# Editing a minibinder against a HAD family phosphatase

The target is a HAD family phosphatase from a Saprospiraceae bacterium. The site is mostly helical, with one stretch around Glu57 and Trp61, another around Tyr75, and a heavily charged one bearing Glu117, Arg120, Arg121 and Lys125.

Target sequence: MIRNIIFDFGGVLLDIDMKRTYDILAKQLKQSMTFPDIPDELREVVVAFETGNMSVENFIWNIQNMCPDPKPQGYDVITAWNAMLIGWNTEKFNFLKQLRNHYQTYILSNTNQLHIEWVRRDLLKNHGINDFERTYFDKVYYSFEIGKHKPSPDIYRYVLDDAGLAAEETLFIDDSIVNIQSAANLGIHVYHHDPNKNLIEIFDKNGWFVNGK

Starting binder, 94 residues: MSSEEEIREFRIKFGGGILPSDFIDMLEKEDLLTEEKKEKLKAAKKLAEKLAKGEEVDEDEKNAAFLKIIKVYNSLSEEEQKRIEDVADEKLSQ

Predicted starting complex, target first:
Amino acid sequence: MIRNIIFDFGGVLLDIDMKRTYDILAKQLKQSMTFPDIPDELREVVVAFETGNMSVENFIWNIQNMCPDPKPQGYDVITAWNAMLIGWNTEKFNFLKQLRNHYQTYILSNTNQLHIEWVRRDLLKNHGINDFERTYFDKVYYSFEIGKHKPSPDIYRYVLDDAGLAAEETLFIDDSIVNIQSAANLGIHVYHHDPNKNLIEIFDKNGWFVNGK
Amino acid sequence: MSSEEEIREFRIKFGGGILPSDFIDMLEKEDLLTEEKKEKLKAAKKLAEKLAKGEEVDEDEKNAAFLKIIKVYNSLSEEEQKRIEDVADEKLSQ
């Protein structure tokens, strides 16, 4: 019996387009790249930022140093980095409230300080939603706050232990097959979400997960 | 409100994407700093410039500098605050 649902954020709850960011970064760095095939140096910087091992300021400085002269300004790097963030279907907020009648709900996201600050500002400014994490979820887990990253097994174990969840009672929803396979190997129930499909459709009208077998 | 919460709220207001050095520079360019306020920010500006160059800075010193910047921002009138917020939004919308 599923009692708990852990949601990925980007590509599941938040609409994103990685191409928007990495096309701009390719131009700024004057390097050919297509996500997820990005230069190893850039990947290392992104992972350090997404695991809390690099400050916002150092992240921006590292990106600038990868660029030829004249280097982009800090806000040009931040704008490029945030360009992947598209937005929301607000229908999901009523849906998330309904799910909490039946499930404990969580976010588990590979993310960073800049993206979460953008999200908080956008939800407050454009949707009147303050403190979305506490409003819609029992707890949120961000990689940069935990110091761990999907698909490493230790991030899933951390979440299960911290929240007191049994793997066999927990559903993990993510759009990355690698993240899904890692969670499944720990005995967590999984749903590999297609970002082009409406997430709400895997639940019935009352908010119960029906599994699109 | 804790210092961490205060810094977080300030960062959300400015889209999370303005470096402290850029924010001080924006305040100066908009002529929003008296000589007294410039003096209050002198040490914070030096530290913000070190951060923008990728230098390692003690976390407590970084937070203290940020809180000084926030204190000066909070001392501005509502109209002045709105003006600097609009400038920041314009920079982040490009």

Every structure here is a computed model, and every outcome is a prediction rather than a measurement. Each trial edits the binder and is compared with the template, the best design so far.

## Trial 1: K53R

For K53R, the prediction is no change in affinity. Binder Lys53, in helix 3, hydrogen-bonds to target Trp61 through its backbone. Arginine keeps both that bond and the positive charge, which probably explains the tie. The starting design remains the template.

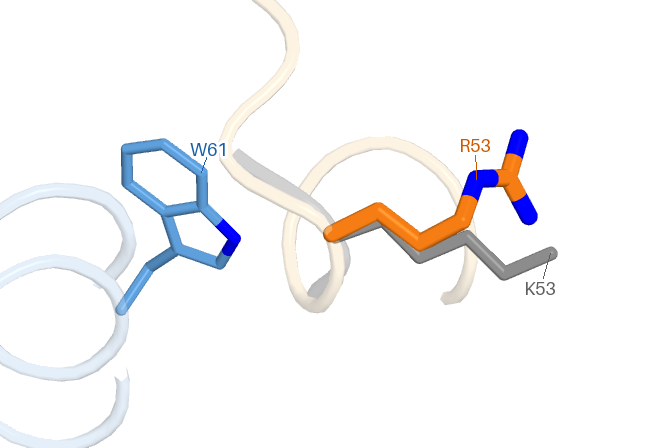
K53R beside target Trp61, with the old side chain in gray, the new one in orange and target residues in blue. Throughout, dashed lines are the polar contacts of just the one model drawn; the description keeps to bonds found in a majority of the models.

## Trial 2: R11K and G15Q

With R11K and G15Q, modeled binding moves downward. Binder Lys11 preserves arginine's packing and salt bridge with target Glu117. In the binder's loop, Gly15 only grazes target Trp118 and Arg121, whereas glutamine packs against Arg121. Losing glycine's flexibility may be costly, but neither edit can be singled out. Both are dropped.

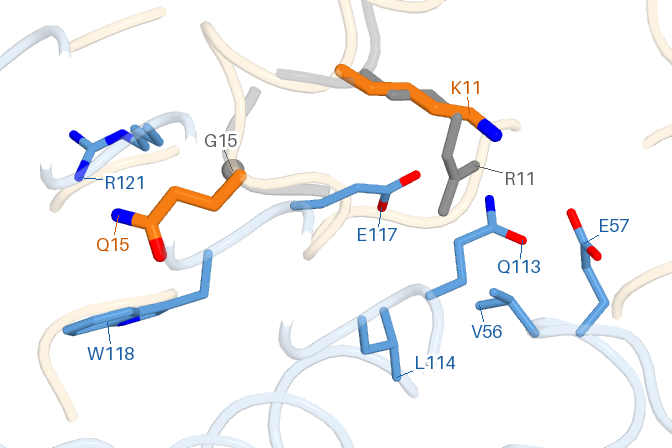
R11K and G15Q with target Glu117, Trp118 and Arg121.

## Trial 3: R8E and G16A

Applied to the template, R8E and G16A are predicted to be binding-neutral. Binder Arg8, in helix 1, sits near the like-charged target Arg120, and glutamate turns that pairing into a salt bridge. Binder Ala16 rests on target Glu117, which glycine hardly reaches. The contacts look better yet bring no net benefit, so neither edit is kept.

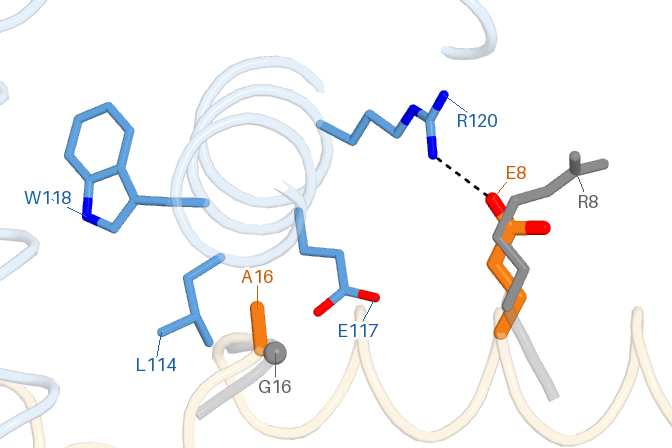
R8E and G16A with target Leu114, Glu117 and Arg120.

## Trial 4: L19F

L19F leaves the binder's predicted hold as it was. Leucine and phenylalanine at this loop position both lie against target Glu57 and Ile60, so either hydrophobic side chain seems to serve. Binder Ile18, Met26 and Leu92 gain contact with target Tyr75, without evident reward. Leu19 stays.

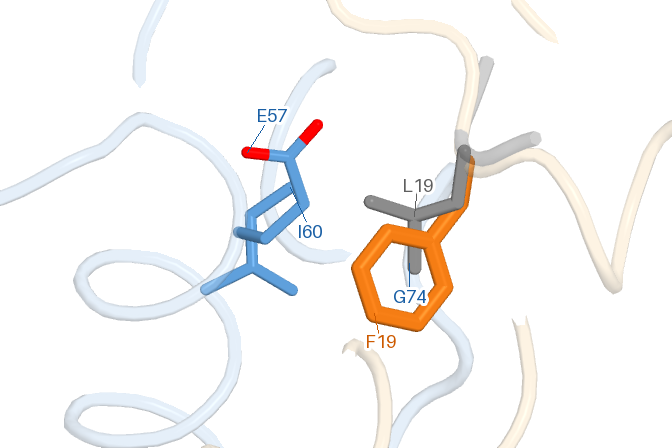
L19F with target Glu57, Ile60 and Gly74.

## Trial 5: G16V and L51D

For G16V with L51D, the expected affinity is unchanged. Binder Val16 settles against target Glu117 and Trp118. In helix 3, Asp51 trades leucine's packing on target Glu57 for a hydrogen bond to target Ser55. Binder Ala52 gains contacts, but Asp89 loses its salt bridge to target Lys125. Gains and losses may cancel, and the template stands.

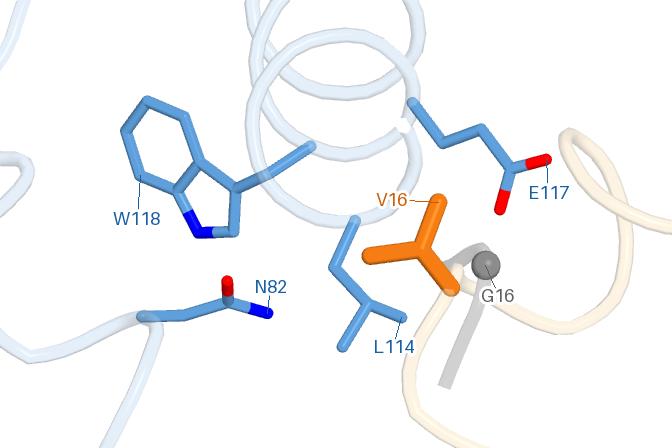
G16V with target Leu114, Glu117 and Trp118.

## Trial 6: D22V

After D22V, modeled binding moves neither up nor down. Binder Asp22, in helix 2, only brushes target Tyr75, while valine nestles against Tyr75 and Ile78. However, the binder shifts, and its Arg11 and Ile12 stop packing on target Glu117 and Arg120, respectively, perhaps offsetting the hydrophobic gain. The edit is set aside.

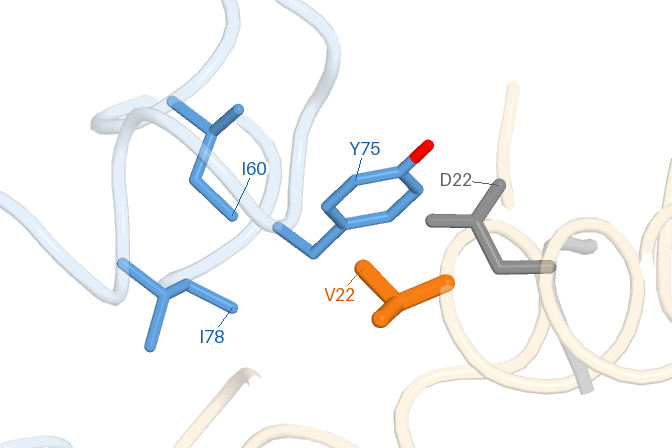
D22V with target Ile60, Tyr75 and Ile78.

## Trial 7: M26F

M26F is predicted to favor binding. Binder Met26, in helix 2, has no lasting contact with the target, but phenylalanine packs against target Tyr75. A broad, rigid ring plausibly suits that aromatic surface better than a flexible chain. Binder Asp22 also meets Tyr75, and binder Gly17 and Lys91 gain backbone hydrogen bonds to target Glu117 and Thr79, respectively. This becomes the template.

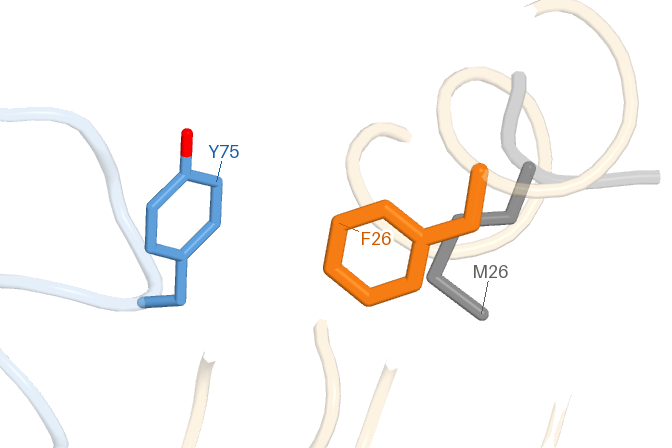
M26F with target Tyr75.

## Trial 8: L92F

L92F leaves the modeled hold looser. Binder Leu92, in helix 5, already sits against target Tyr75 and Ile78, and phenylalanine touches the same pair. The contacts do not explain the loss, though the larger ring may fit less comfortably. Leu92 stays.

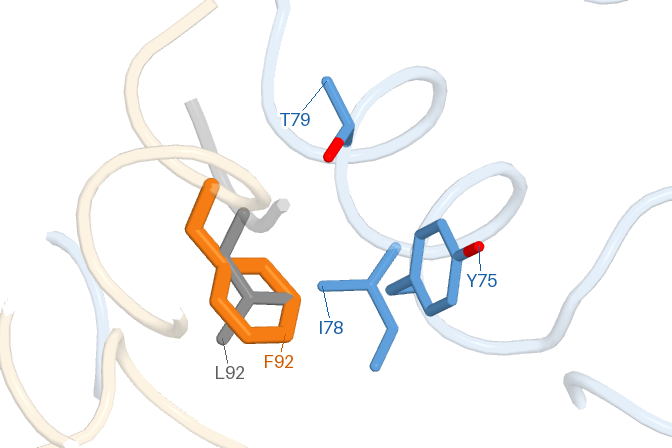
L92F with target Tyr75, Ile78 and Thr79.

## Trial 9: A52W

For A52W, the prediction is a large loss of affinity. Binder Ala52, in helix 3, lightly touches target Trp61. With tryptophan there, the model cannot place the binder with confidence, so there are no new contacts to interpret. Too much bulk is a reasonable guess, and the edit is dropped.

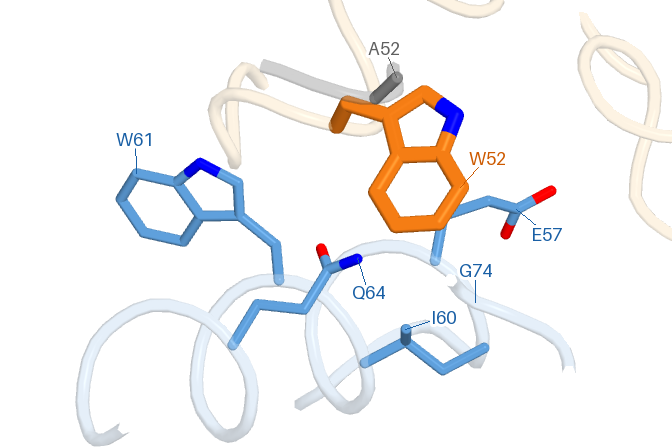
A52W with target Glu57, Ile60, Trp61 and Gln64.

## Trial 10: I12N and K53R

With I12N and K53R, computed binding moves upward. Binder Ile12 lies on target Arg120 and Arg121; in a shifted pose, Asn12 meets target Leu124 instead. Binder Arg53 packs on target Trp61 in place of lysine's backbone bond. The binder's loop gains backbone hydrogen bonds, from Gly15 to target Arg121 and from Gly16 to target Asn82 and Glu117, while Lys13 loses its bond to Arg121.

K53R alone was neutral on an earlier template, which hints at a role for Asn12 without isolating it. Both edits enter the template.

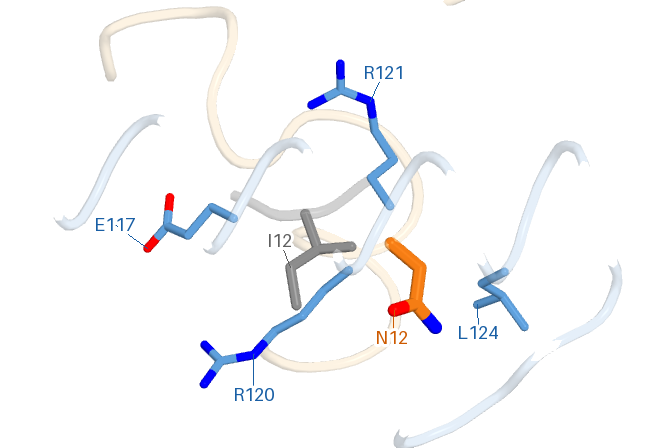
I12N with target Glu117, Arg120, Arg121 and Leu124.

## Trial 11: I18L and F66Y

Applied to the template, I18L and F66Y are predicted to disfavor binding. Binder loop residue 18 skims target Ile78 before and after. In helix 4, Tyr66 just reaches target Glu57, where phenylalanine has no stable contact. Binder Asn12 moves from target Leu124 to Arg120, and Lys13 regains its backbone bond to target Arg121. Binder Gly15 and Gly16 lose their bonds to target Arg121 and Asn82, which may contribute to the decline. The template stands.

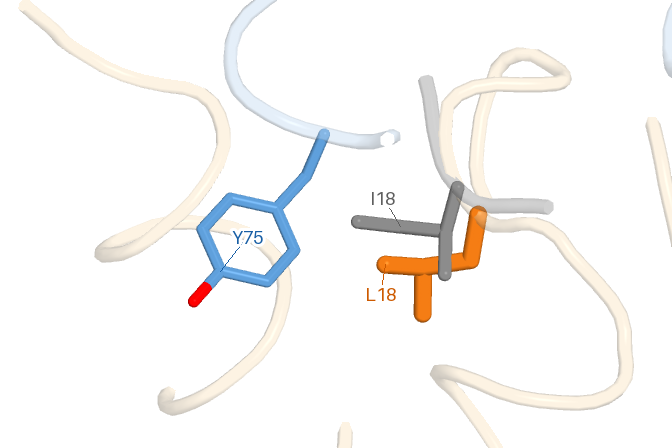
I18L with target Tyr75.

## Trial 12: A52M

A52M leaves the predicted hold far looser. In this template, binder Ala52 packs on target Glu57 and Trp61, with a backbone hydrogen bond to Asn58. Methionine keeps all of these, but the binder's loop loses bonds to target Arg121 and Asn82. Together with A52W, this suggests that extra bulk here disturbs how the binder sits. Ala52 stays.

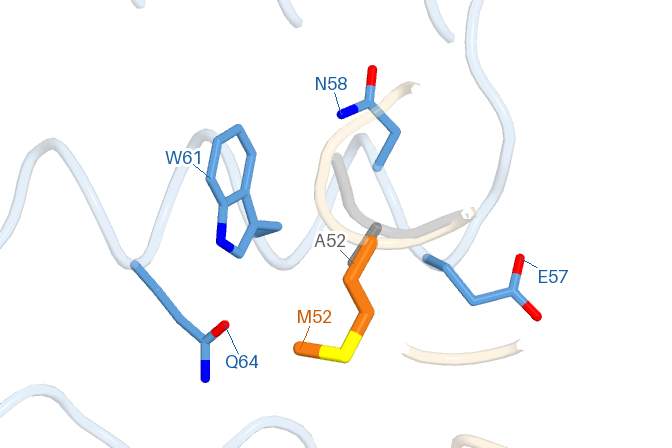
A52M with target Glu57, Asn58, Trp61 and Gln64.

## Trial 13: F14L

For F14L, the expected result is a large loss of affinity. Binder Phe14, in helix 1, makes only glancing contact with target Arg121, yet the leucine variant yields no reliable placement. The ring may support the binder's own shape, though the contacts cannot establish that. Phe14 stays.

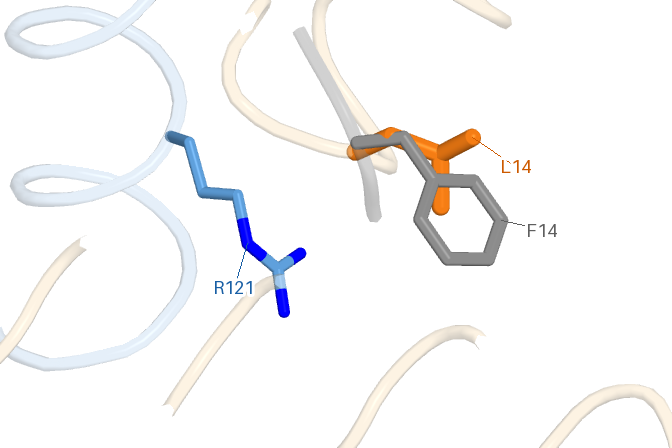
F14L with target Arg121.

## Trial 14: K13H, I18L and F66Y

With K13H, I18L and F66Y, modeled binding moves upward. Binder Lys13 only grazes target Arg121, whereas His13 forms a backbone hydrogen bond to it. Binder Leu18 and Tyr66 remain marginal contacts. The pose shifts, bringing binder Arg11 onto target Glu117 and Asn12 onto target Arg120.

Trial 11 differs only in keeping Lys13, so histidine makes the difference in this combination. Since lysine forms the same backbone bond there, a likelier reason is less positive charge near the target's arginines. All three edits enter the template.

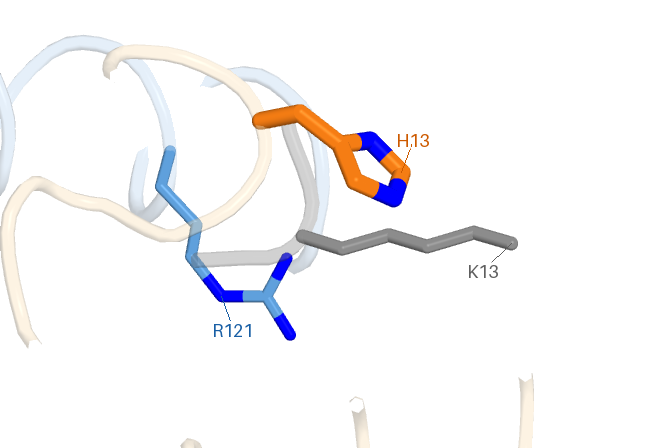
K13H with target Arg121.

## Trial 15: F26L

Applied to the template, F26L is predicted to disfavor binding. Leucine loses the steady contact that binder Phe26 makes with target Tyr75, and binder Lys91 also slips off that tyrosine. Like methionine, leucine is hydrophobic but lacks a ring, suggesting that shape and reach matter here. Phe26 stays.

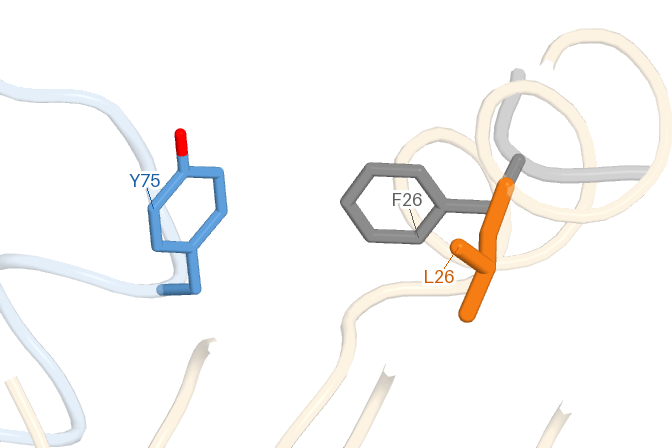
F26L with target Tyr75.

## What this target wants from a binder

The best design comes from trial 14 and carries I12N, K13H, I18L, M26F, K53R and F66Y. It is predicted to bind far better than the start, with a confidently modeled interface.

Final binder: MSSEEEIREFRNHFGGGLLPSDFIDFLEKEDLLTEEKKEKLKAAKKLAEKLARGEEVDEDEKNAAYLKIIKVYNSLSEEEQKRIEDVADEKLSQ

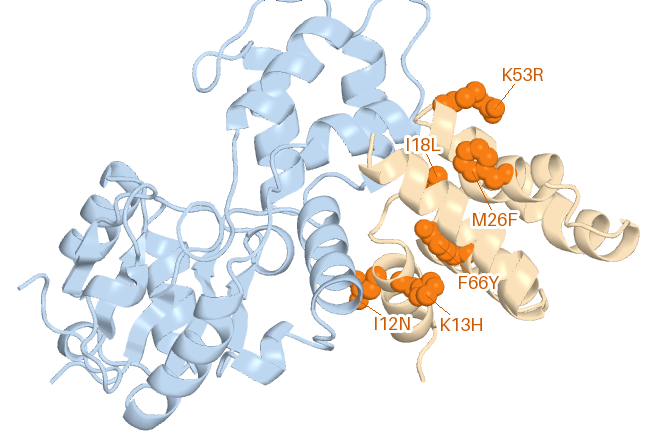
The final complex, with the target in pale blue, the binder in pale orange and side chains that differ from the start as orange spheres.

The predictions favor an aromatic ring at binder position 26 against target Tyr75, with binder Lys91 alongside. On the target's charged helix, they favor polar partners: binder Arg11 pairs with Glu117, Asn12 hydrogen-bonds to Arg120, and Asp89 forms salt bridges with Arg121 and Lys125. At binder position 13, histidine fares better than lysine in the combination tested.

Around target Glu57, binder Leu19 and Leu51 provide hydrophobic packing and Lys62 adds a salt bridge. Binder position 53 meets target Trp61 through its backbone, with either lysine or arginine.

The models argue against enlarging binder Ala52, swapping Phe14 or Phe26 for leucine, putting phenylalanine at 92, or combining R11K with G15Q. Extra contacts alone often leave predicted binding unchanged, and a residue that scarcely touches the target may still be hard to replace.